# Mutational analysis of a minibinder against a Holdemania DUF6287 protein

Target, a DUF6287 domain-containing protein from Holdemania: MKKIGISLLALMLLIGCAKKAENLENKIEPELDHEEIMAGDFSSFAGVYVNSEGMIIVLDEDDIERKLMEVMDIDDGHYYLNVKTDDGFGYGIEVYGIGVEVPEYEGLTDITKIRVYRGQAGPMSVEEIFNKQG

Starting design, an 89-residue minibinder: MSEKLRRRLNLIEKLESPEVKEMALKLLKKLEEGELTPEEIIREAVEVLEKMKEKGDTGYPFAIAHMFAGYLPDPEDKKRLRQIVRELV

Computed backbone of the complex, before any changes:
């Protein structure tokens, strides 16, 4: 077994998923760490994100550390980050915490997941909003 | 003053052109006082962004647009401003 825990881990994950589902309902774990984000540590954003059409964005820790990210605005679990690029215009990353609605698409996004928008002017459709995968 | 307003003032201070900074500060003041209709908000926000482009003040155009869109309560008005901003770039 190359990933020594994968087959046994997969079985344990199946059994653990039943236990974790029960425990997760009782212990909501914050996916975003506000104190770390405000200190410039964006590692809680790391992950694979998928939209409603199956398109993928990957935010990995190396990309986060290499990019010139700065929090520009915060609104109750919604973070707006400016990302500088070599060409000078940059782009934005907007991160919506668990339970935080996207105002333009209230009721239309999966608020049980961290969601992100990456682009230059904010989301124009639900397809531009990506859900963090487990 | 509120933490949100402080962050917005700090964002404007990052702008390089004094003329752009003055325009952005004036608009922010009007927005905080609630004087403008949505159409006026969009028009004045676009004027700031156009001046930013004219002056080559290009480090934070989408952050500035995001800040102004925050004063538009109707999602359709936010989308209209966003569409215009995408076309400016």
């Amino acid at each position: 077994m190359k990933k020594i825990g994968i087959s046994l881990l997969a079985l344990m994950l199946l059994i653990g998923c039943a236990k974790k589902a029960e425990n997760l309902e009782n212990k909501i774990e914050p996916e975003l760490d506000h104190e770390e984000i405000m200190a410039g540590d964006f590692s809680s954003f790391a992950g694979v994100y998928v939209n409603s059409e199956g398109m993928i964005i990957v935010l990995d820790e190396d990309d986060i550390e290499r990019k010139l990210m700065e929090v520009m605005d915060i609104d109750d679990g919604h973070y707006y980050l400016n990302v500088k690029t070599d060409d000078g215009f940059g782009y934005g990353i907007e991160v919506y915490g668990i339970g935080v609605e996207v105002p333009e698409y209230e009721g239309l996004t999966d608020i049980t997941k961290i969601r992100v928008y990456r682009g230059q002017a904010g989301p124009m459709s639900v397809e531009e909003i990506f859900n963090k995968q487990g | 003053m509120s933490e949100k307003l402080r962050r917005r003032l700090n964002l404007i201070e990052k702008l390089e052109s004094p003329e752009v900074k003055e325009m952005a500060l004036k608009l922010l003041k009007k927005l905080e006082e609630g004087e403008l209709t949505p159409e006026e908000i969009i028009r004045e926000a676009v004027e700031v962004l156009e001046k930013m482009k004219e002056k080559g003040d290009t480090g934070y155009p989408f952050a500035i647009a995001h800040m102004f869109a925050g004063y538009l309560p109707d999602p359709e008005d936010k989308k209209r401003l966003r569409q215009i901003v995408r076309e400016l770039v």

The site spanned several target strands and neighbouring loops. Binder helix 1 lay along the largely acidic stretch from Glu70 to Asp75, which included Met72. Helix 4 and its preceding loop faced target Tyr80, Phe89 and Gly90, while helix 5 met target Glu104, Glu128 and the loop from Ala121 to Met124.

All structures, and every judgement of a mutation's effect on binding, were computed rather than measured. Each variant was made by mutating the running best binder, initially the starting design, and was compared with it.

## 1. R82M

Binder Arg82 formed a salt bridge with target Glu104, hydrogen-bonded to the backbone of Ala121 and Pro123, and lay against Ala121, Gly122 and Met124. With methionine, the modelled interface deteriorated sharply, and the binder could not be placed reliably. Losing the side chain's polar bonds probably removed an anchor.

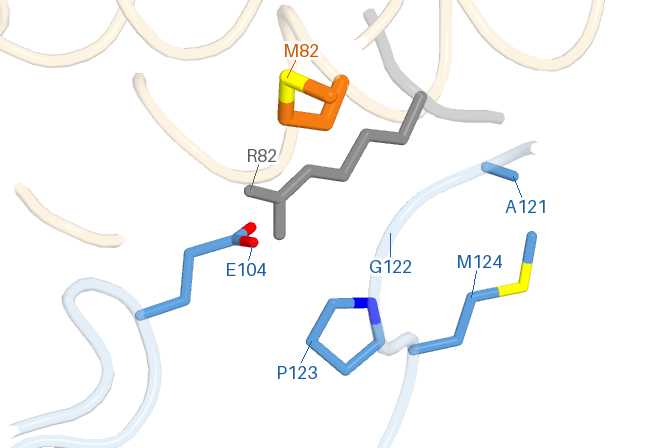
R82M near target Glu104 and Ala121 to Met124, with the old side chain gray, the new one orange and target residues blue. Throughout, dashed lines are the polar contacts of just the one model drawn; a bond that most other predictions lack is treated as absent in the text.

## 2. L11E+F62V+Q83V

Binder Leu11 touched target Met72, and Gln83 grazed target Met124. Phe62 contacted target Phe89, Gly90, Gln120 and Ala121, and its backbone bonded to Tyr80. The modelled interface deteriorated greatly. Glu11 and Val83 kept their predecessors' contacts, but Val62 reached only target Tyr91. Removing the ring was a plausible cause, although no mutation was isolated.

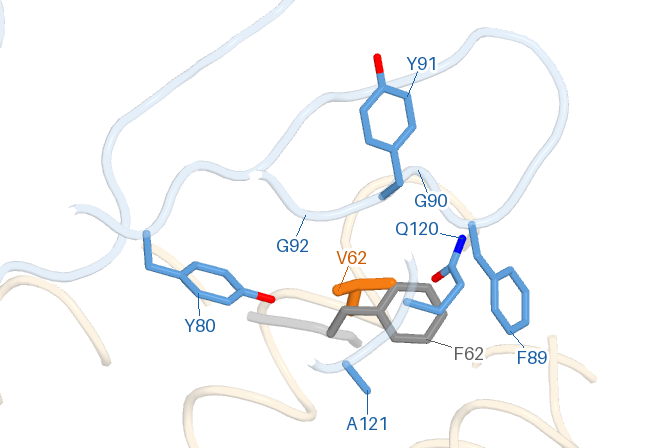
F62V among target Tyr80, Phe89, Gly90, Tyr91, Gln120 and Ala121.

## 3. H66R

His66, on binder helix 4, rested against target Asp73 and Tyr80. The modelled interface improved, and H66R was carried forward. Arg66 kept the Tyr80 contact and formed salt bridges with target Asp73 and Glu94. A longer, positively charged side chain apparently suited this acidic patch.

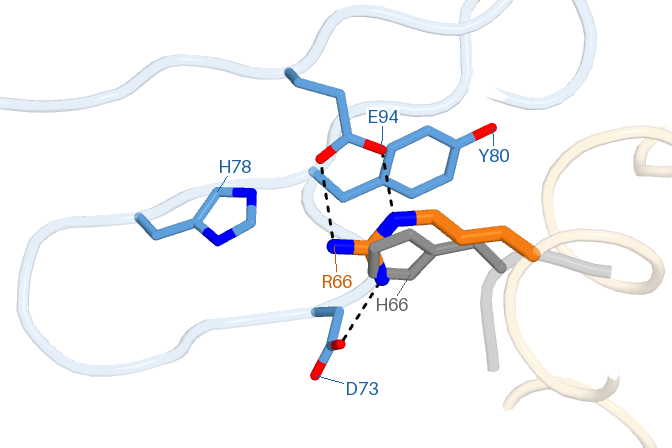
H66R with target Asp73, His78, Tyr80 and Glu94.

## 4. L11V+G59E+R82K

Binder Leu11 touched target Met72, the Gly59 backbone bonded to target Asn82, and Arg82 linked target Glu104 with the Ala121 loop. Under these mutations the modelled interface deteriorated. Glu59 gained a salt bridge with target Lys84, but Val11 scarcely reached Met72, and Lys82 lacked the bonds to Glu104 and Ala121. Any of the three could have contributed.

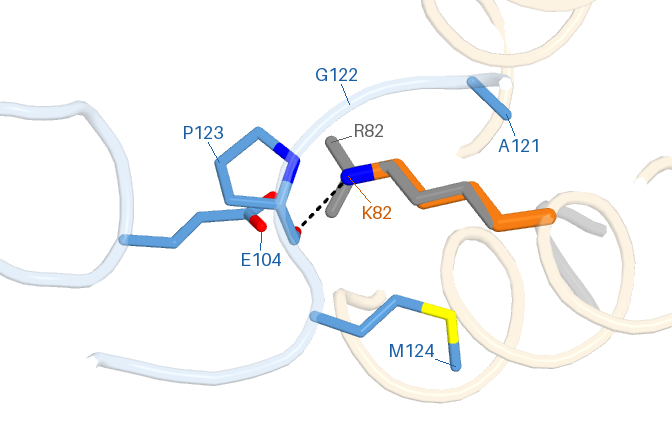
R82K beside target Glu104 and Ala121 to Met124.

## 5. P75K

Pro75, on binder helix 5, sat against target Glu104. Lysine left the modelled interface essentially unchanged and was not retained. It touched the same glutamate without forming a salt bridge, which may explain why the complementary charge brought no benefit.

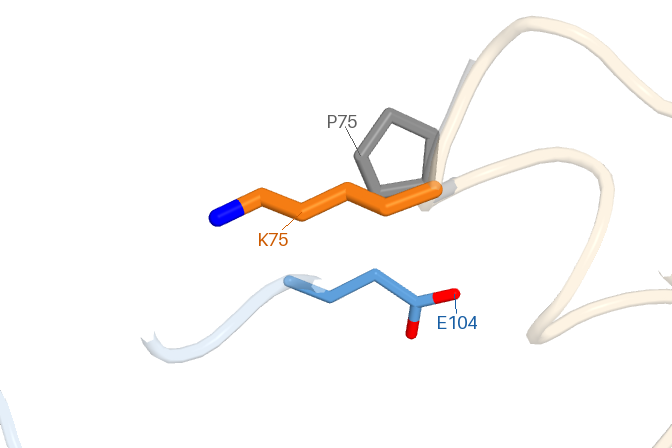
P75K beside target Glu104.

## 6. K14L+T58I+R66P

Binder Lys14 paired with target Glu70 and touched Met72, Thr58 contacted target Phe89, and Arg66 bridged target Asp73 and Glu94. The modelled interface deteriorated severely, leaving no dependable binding pose. Two positive charges were removed, and proline may have distorted helix 4, but these effects could not be separated.

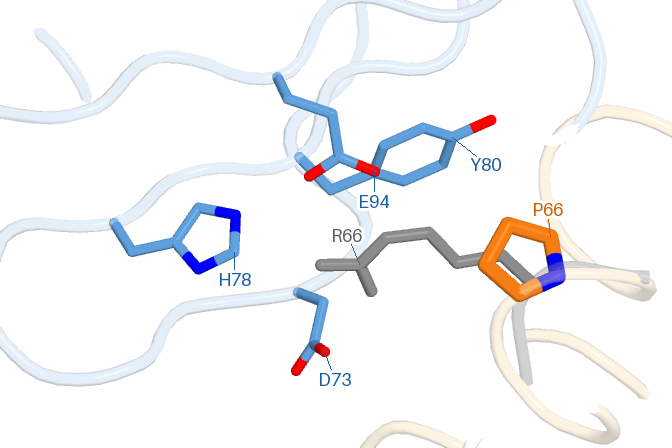
R66P laid onto the earlier design's pose, with target Asp73, His78, Tyr80 and Glu94.

## 7. E50K

Glu50, on binder helix 3, had no persistent contact with the target. After the charge reversal the modelled interface held steady, and the running best stood. Lys50 also lacked a partner, so the position was probably too remote to matter.

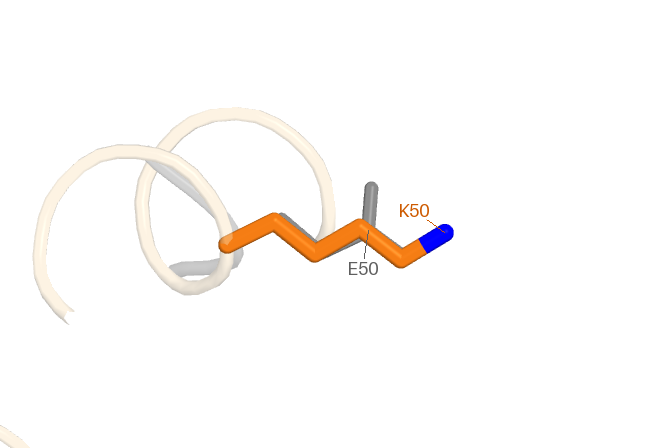
E50K, with no target residue close enough to be drawn.

## 8. G59W

Gly59, in the binder loop before helix 4, hydrogen-bonded through its backbone to target Asn82. Tryptophan caused the modelled interface to deteriorate. The bond survived and Trp59 added contact with target Lys84, so the contacts did not explain the result. The loop may have depended on glycine's flexibility.

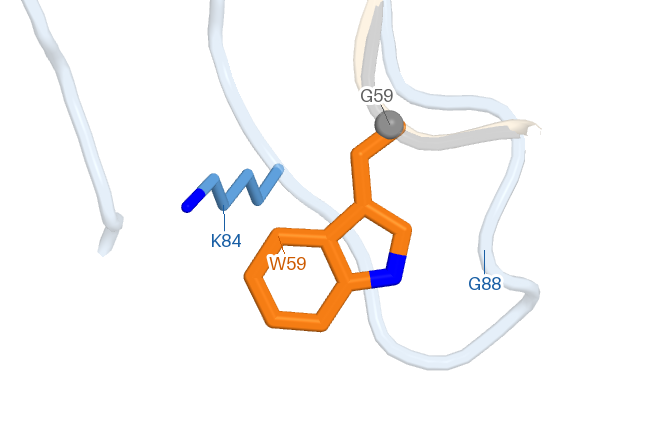
G59W near target Lys84 and Gly88.

## 9. F62L+K79L+R86H

Binder Phe62 lay between the target's Phe89 loop and Gln120, and Lys79 touched target Met124. Arg86 bonded to target Tyr117, Glu128 and the backbone of Gln120 and Gly122. A large deterioration of the modelled interface followed. Leu62 left Phe89, Leu79 shifted to target Glu104, and His86 merely touched target Ala121. Losing the arginine's polar network probably contributed, though that mutation was not tested alone.

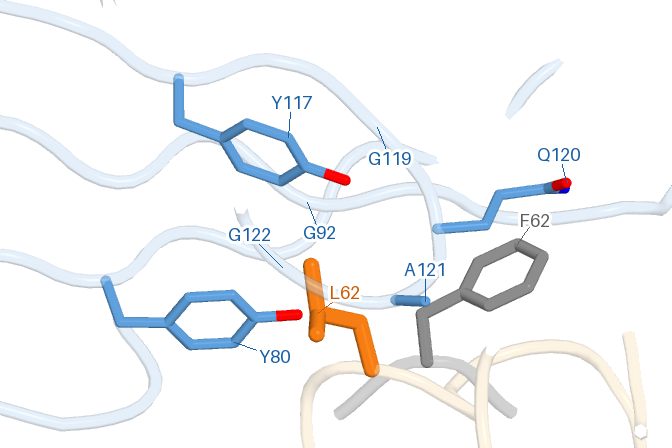
F62L with target Tyr80, Gly92, Tyr117 and Gly119 to Gly122.

## 10. T58L

Binder loop residue Thr58 leaned on target Phe89. The modelled interface deteriorated when leucine replaced it. Leu58 still touched Phe89, so the contacts offered no explanation. A smaller, polar residue may have suited the loop better.

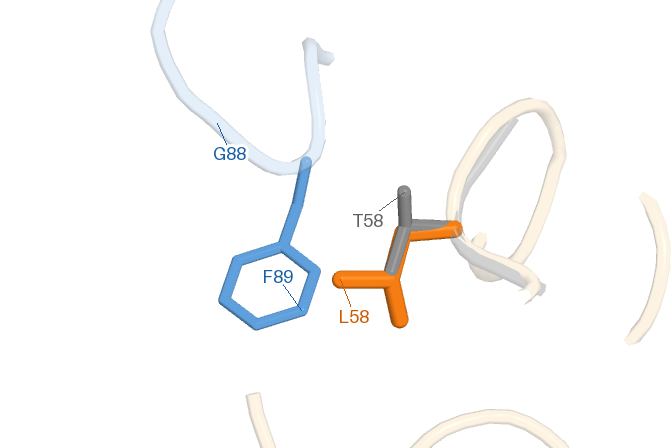
T58L beside target Gly88 and Phe89.

## 11. K14H

Lys14, on binder helix 1, formed a salt bridge with target Glu70 and lay against Met72. Histidine made the modelled interface deteriorate sharply. His14 only grazed Glu70 and lost Met72. Being shorter and mostly uncharged, it probably could replace neither lysine's reach nor its charge.

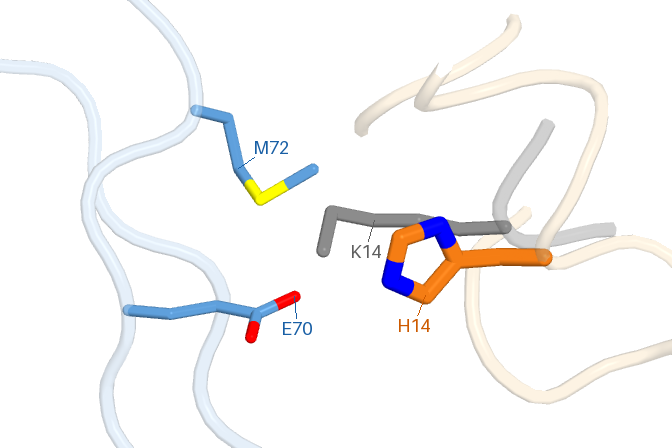
K14H with target Glu70 and Met72.

## 12. P61F

Pro61, at the start of binder helix 4, made only marginal contact with target Phe89. With phenylalanine the modelled interface improved, and P61F joined H66R in the running best. Phe61 settled against Phe89, and this aromatic contact probably outweighed the one lost between binder Phe62 and target Tyr91.

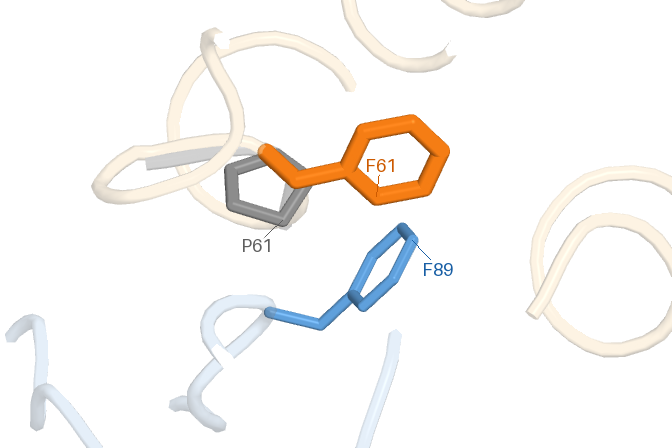
P61F beside target Phe89.

## 13. T58N

Binder Thr58 now hydrogen-bonded to the backbone of target Gly88 as well as touching Phe89. The modelled interface was about the same with asparagine, which was not kept. Asn58 retained only the Phe89 contact. Its tolerance, unlike that of leucine, suggested that polarity mattered more than this particular hydrogen bond.

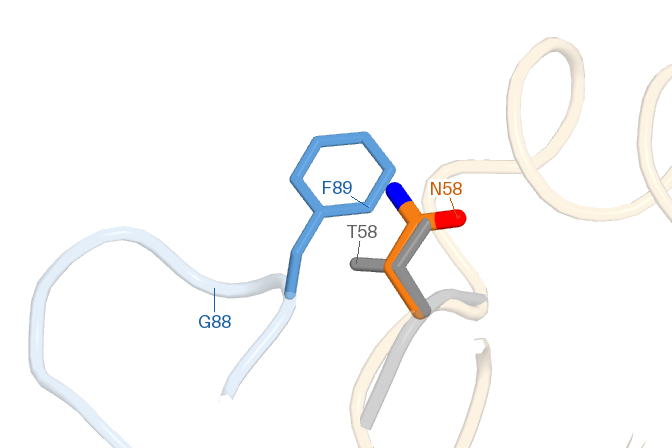
T58N beside target Gly88 and Phe89.

## 14. K14M

Binder Lys14 still engaged target Glu70 and Met72. On its replacement by methionine, the modelled interface deteriorated greatly. Met14 touched Glu70 without a salt bridge and lost Met72, while binder Arg66 lost its bridge to target Asp73. A long but neutral side chain was apparently insufficient.

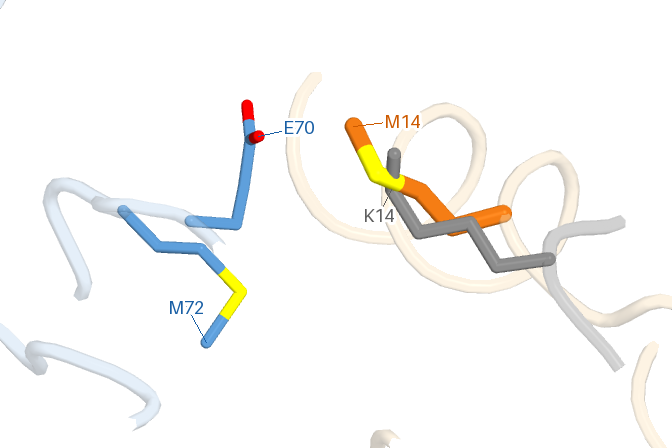
K14M with target Glu70 and Met72.

## 15. G59L+F61M+V85L

Binder Gly59 bonded to target Asn82, Phe61 lay against target Phe89, and Val85 touched target Ala121. The modelled interface deteriorated. Leu59 added backbone hydrogen bonds with target Gly88 and Gly90, but Met61 and Leu85 only brushed their partners. Looser nonpolar contact or the loss of glycine may have been responsible.

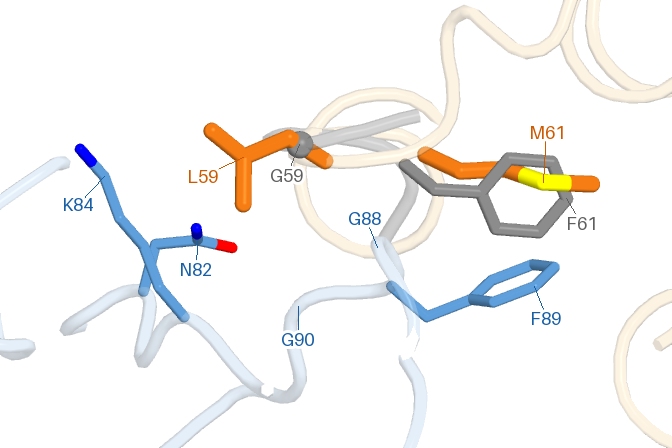
G59L and F61M with target Asn82, Lys84 and Gly88 to Gly90.

## 16. K55E

Lys55, on binder helix 3, had no stable partner on the target. Glutamate made no appreciable difference to the modelled interface and was not adopted. Glu55 likewise made no lasting contact, which probably explained the tolerance, although binder Leu11 lost touch with target Met72.

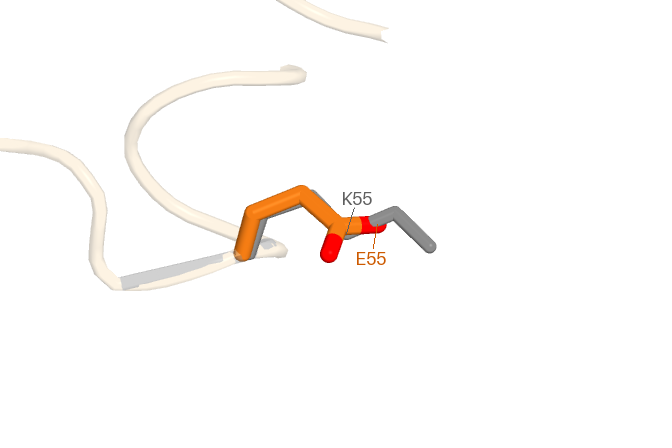
K55E, with no target residue near enough to be shown.

## 17. K14R+F62L+V89W

Binder Lys14 engaged target Glu70 and Met72, and Phe62 contacted target Phe89, Gly90, Gln120 and Ala121. The binder's terminal Val89 also touched target Phe89. With this combination the modelled interface deteriorated. Arg14 kept the salt bridge but lost Met72, and Leu62 touched only target Tyr91 and Gln120. These losses may have outweighed the new contacts of Trp89 with target Gln120 and the Gly90 backbone.

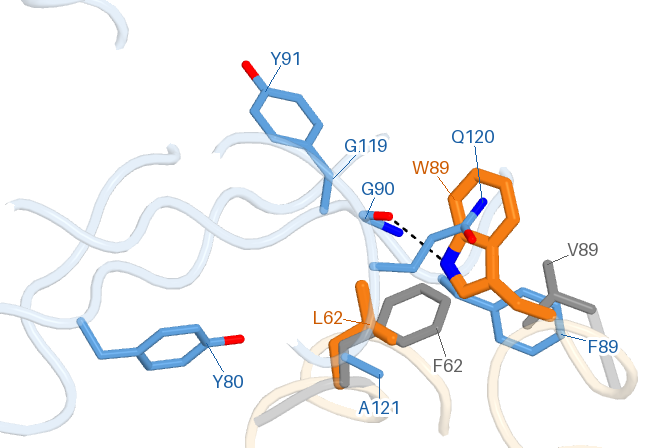
F62L and V89W among target Tyr80, Phe89 to Tyr91, and Gly119 to Ala121.

## 18. R7V+F62W+R82H

Binder Arg7 touched target Ile74 and bonded to its backbone. Phe62 lay between the target's Phe89 and Ala121 loops, and Arg82 linked the latter loop to target Glu104. The modelled interface improved, and all three mutations entered the running best.

Val7 spread across target Met72, Asp73 and Ile74. Trp62 kept the phenylalanine's contacts and added a hydrogen bond to the target's Gly90 backbone, an option that its indole nitrogen provided. His82 hydrogen-bonded to target Glu104 and the Gly122 backbone. Broader packing with continued polar anchoring plausibly explained the gain, but no single mutation could be credited.

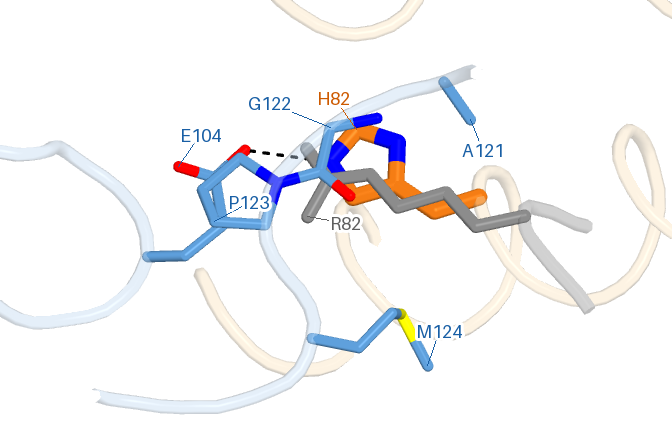
R82H beside target Glu104 and Ala121 to Met124.

## 19. H82S

Binder His82 bonded to target Glu104 and Gly122 and touched Ala121 and Met124. Serine left the modelled interface much as it was, and histidine was retained. Ser82 contacted only target Ala121 but hydrogen-bonded to its backbone. In this background, a small polar link to the loop apparently sufficed.

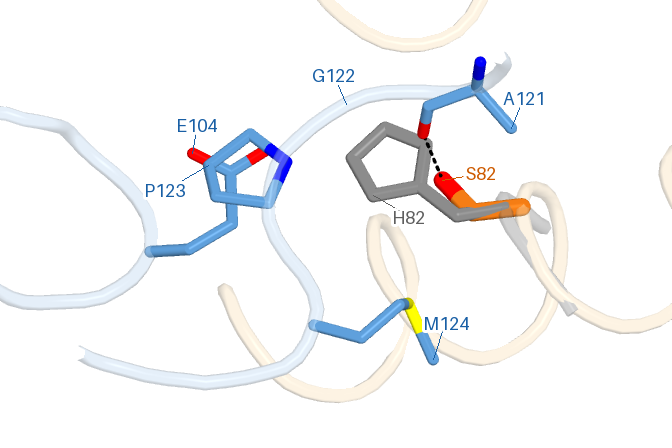
H82S beside target Glu104 and Ala121 to Met124.

## Final design and target preferences

The best design was variant 18, carrying R7V+P61F+F62W+H66R+R82H. Its modelled interface was confidently predicted and had improved greatly over that of the starting design.

Final sequence: MSEKLRVRLNLIEKLESPEVKEMALKLLKKLEEGELTPEEIIREAVEVLEKMKEKGDTGYFWAIARMFAGYLPDPEDKKRLHQIVRELV

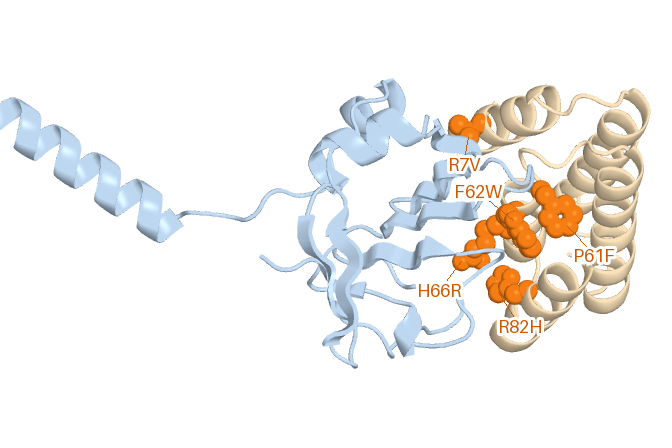
The final complex, with the target pale blue, the binder pale orange and side chains that differ from the start as orange spheres.

The predictions favored aromatic residues at binder positions 61 and 62, against target Phe89 and between its loop and the Ala121 loop. Around them, long positive side chains suited the acidic surface: Arg66 near target Glu94, Lys14 near target Glu70 and Met72, and, on less direct evidence, Arg86 near target Glu128. Lys14 kept only its Met72 contact in the final model, so its value may extend beyond charge. Position 82 appeared to need a hydrogen-bonding side chain, though not necessarily a charged one.

The predictions also favored glycine at binder position 59 and a small polar residue at 58, and were indifferent to charge reversals at 50 and 55. They disfavored methionine at 82, histidine or methionine at 14, leucine at 58 and tryptophan at 59. Aliphatic residues at 62 and proline at 66 also fared poorly, although these were tested only alongside other mutations.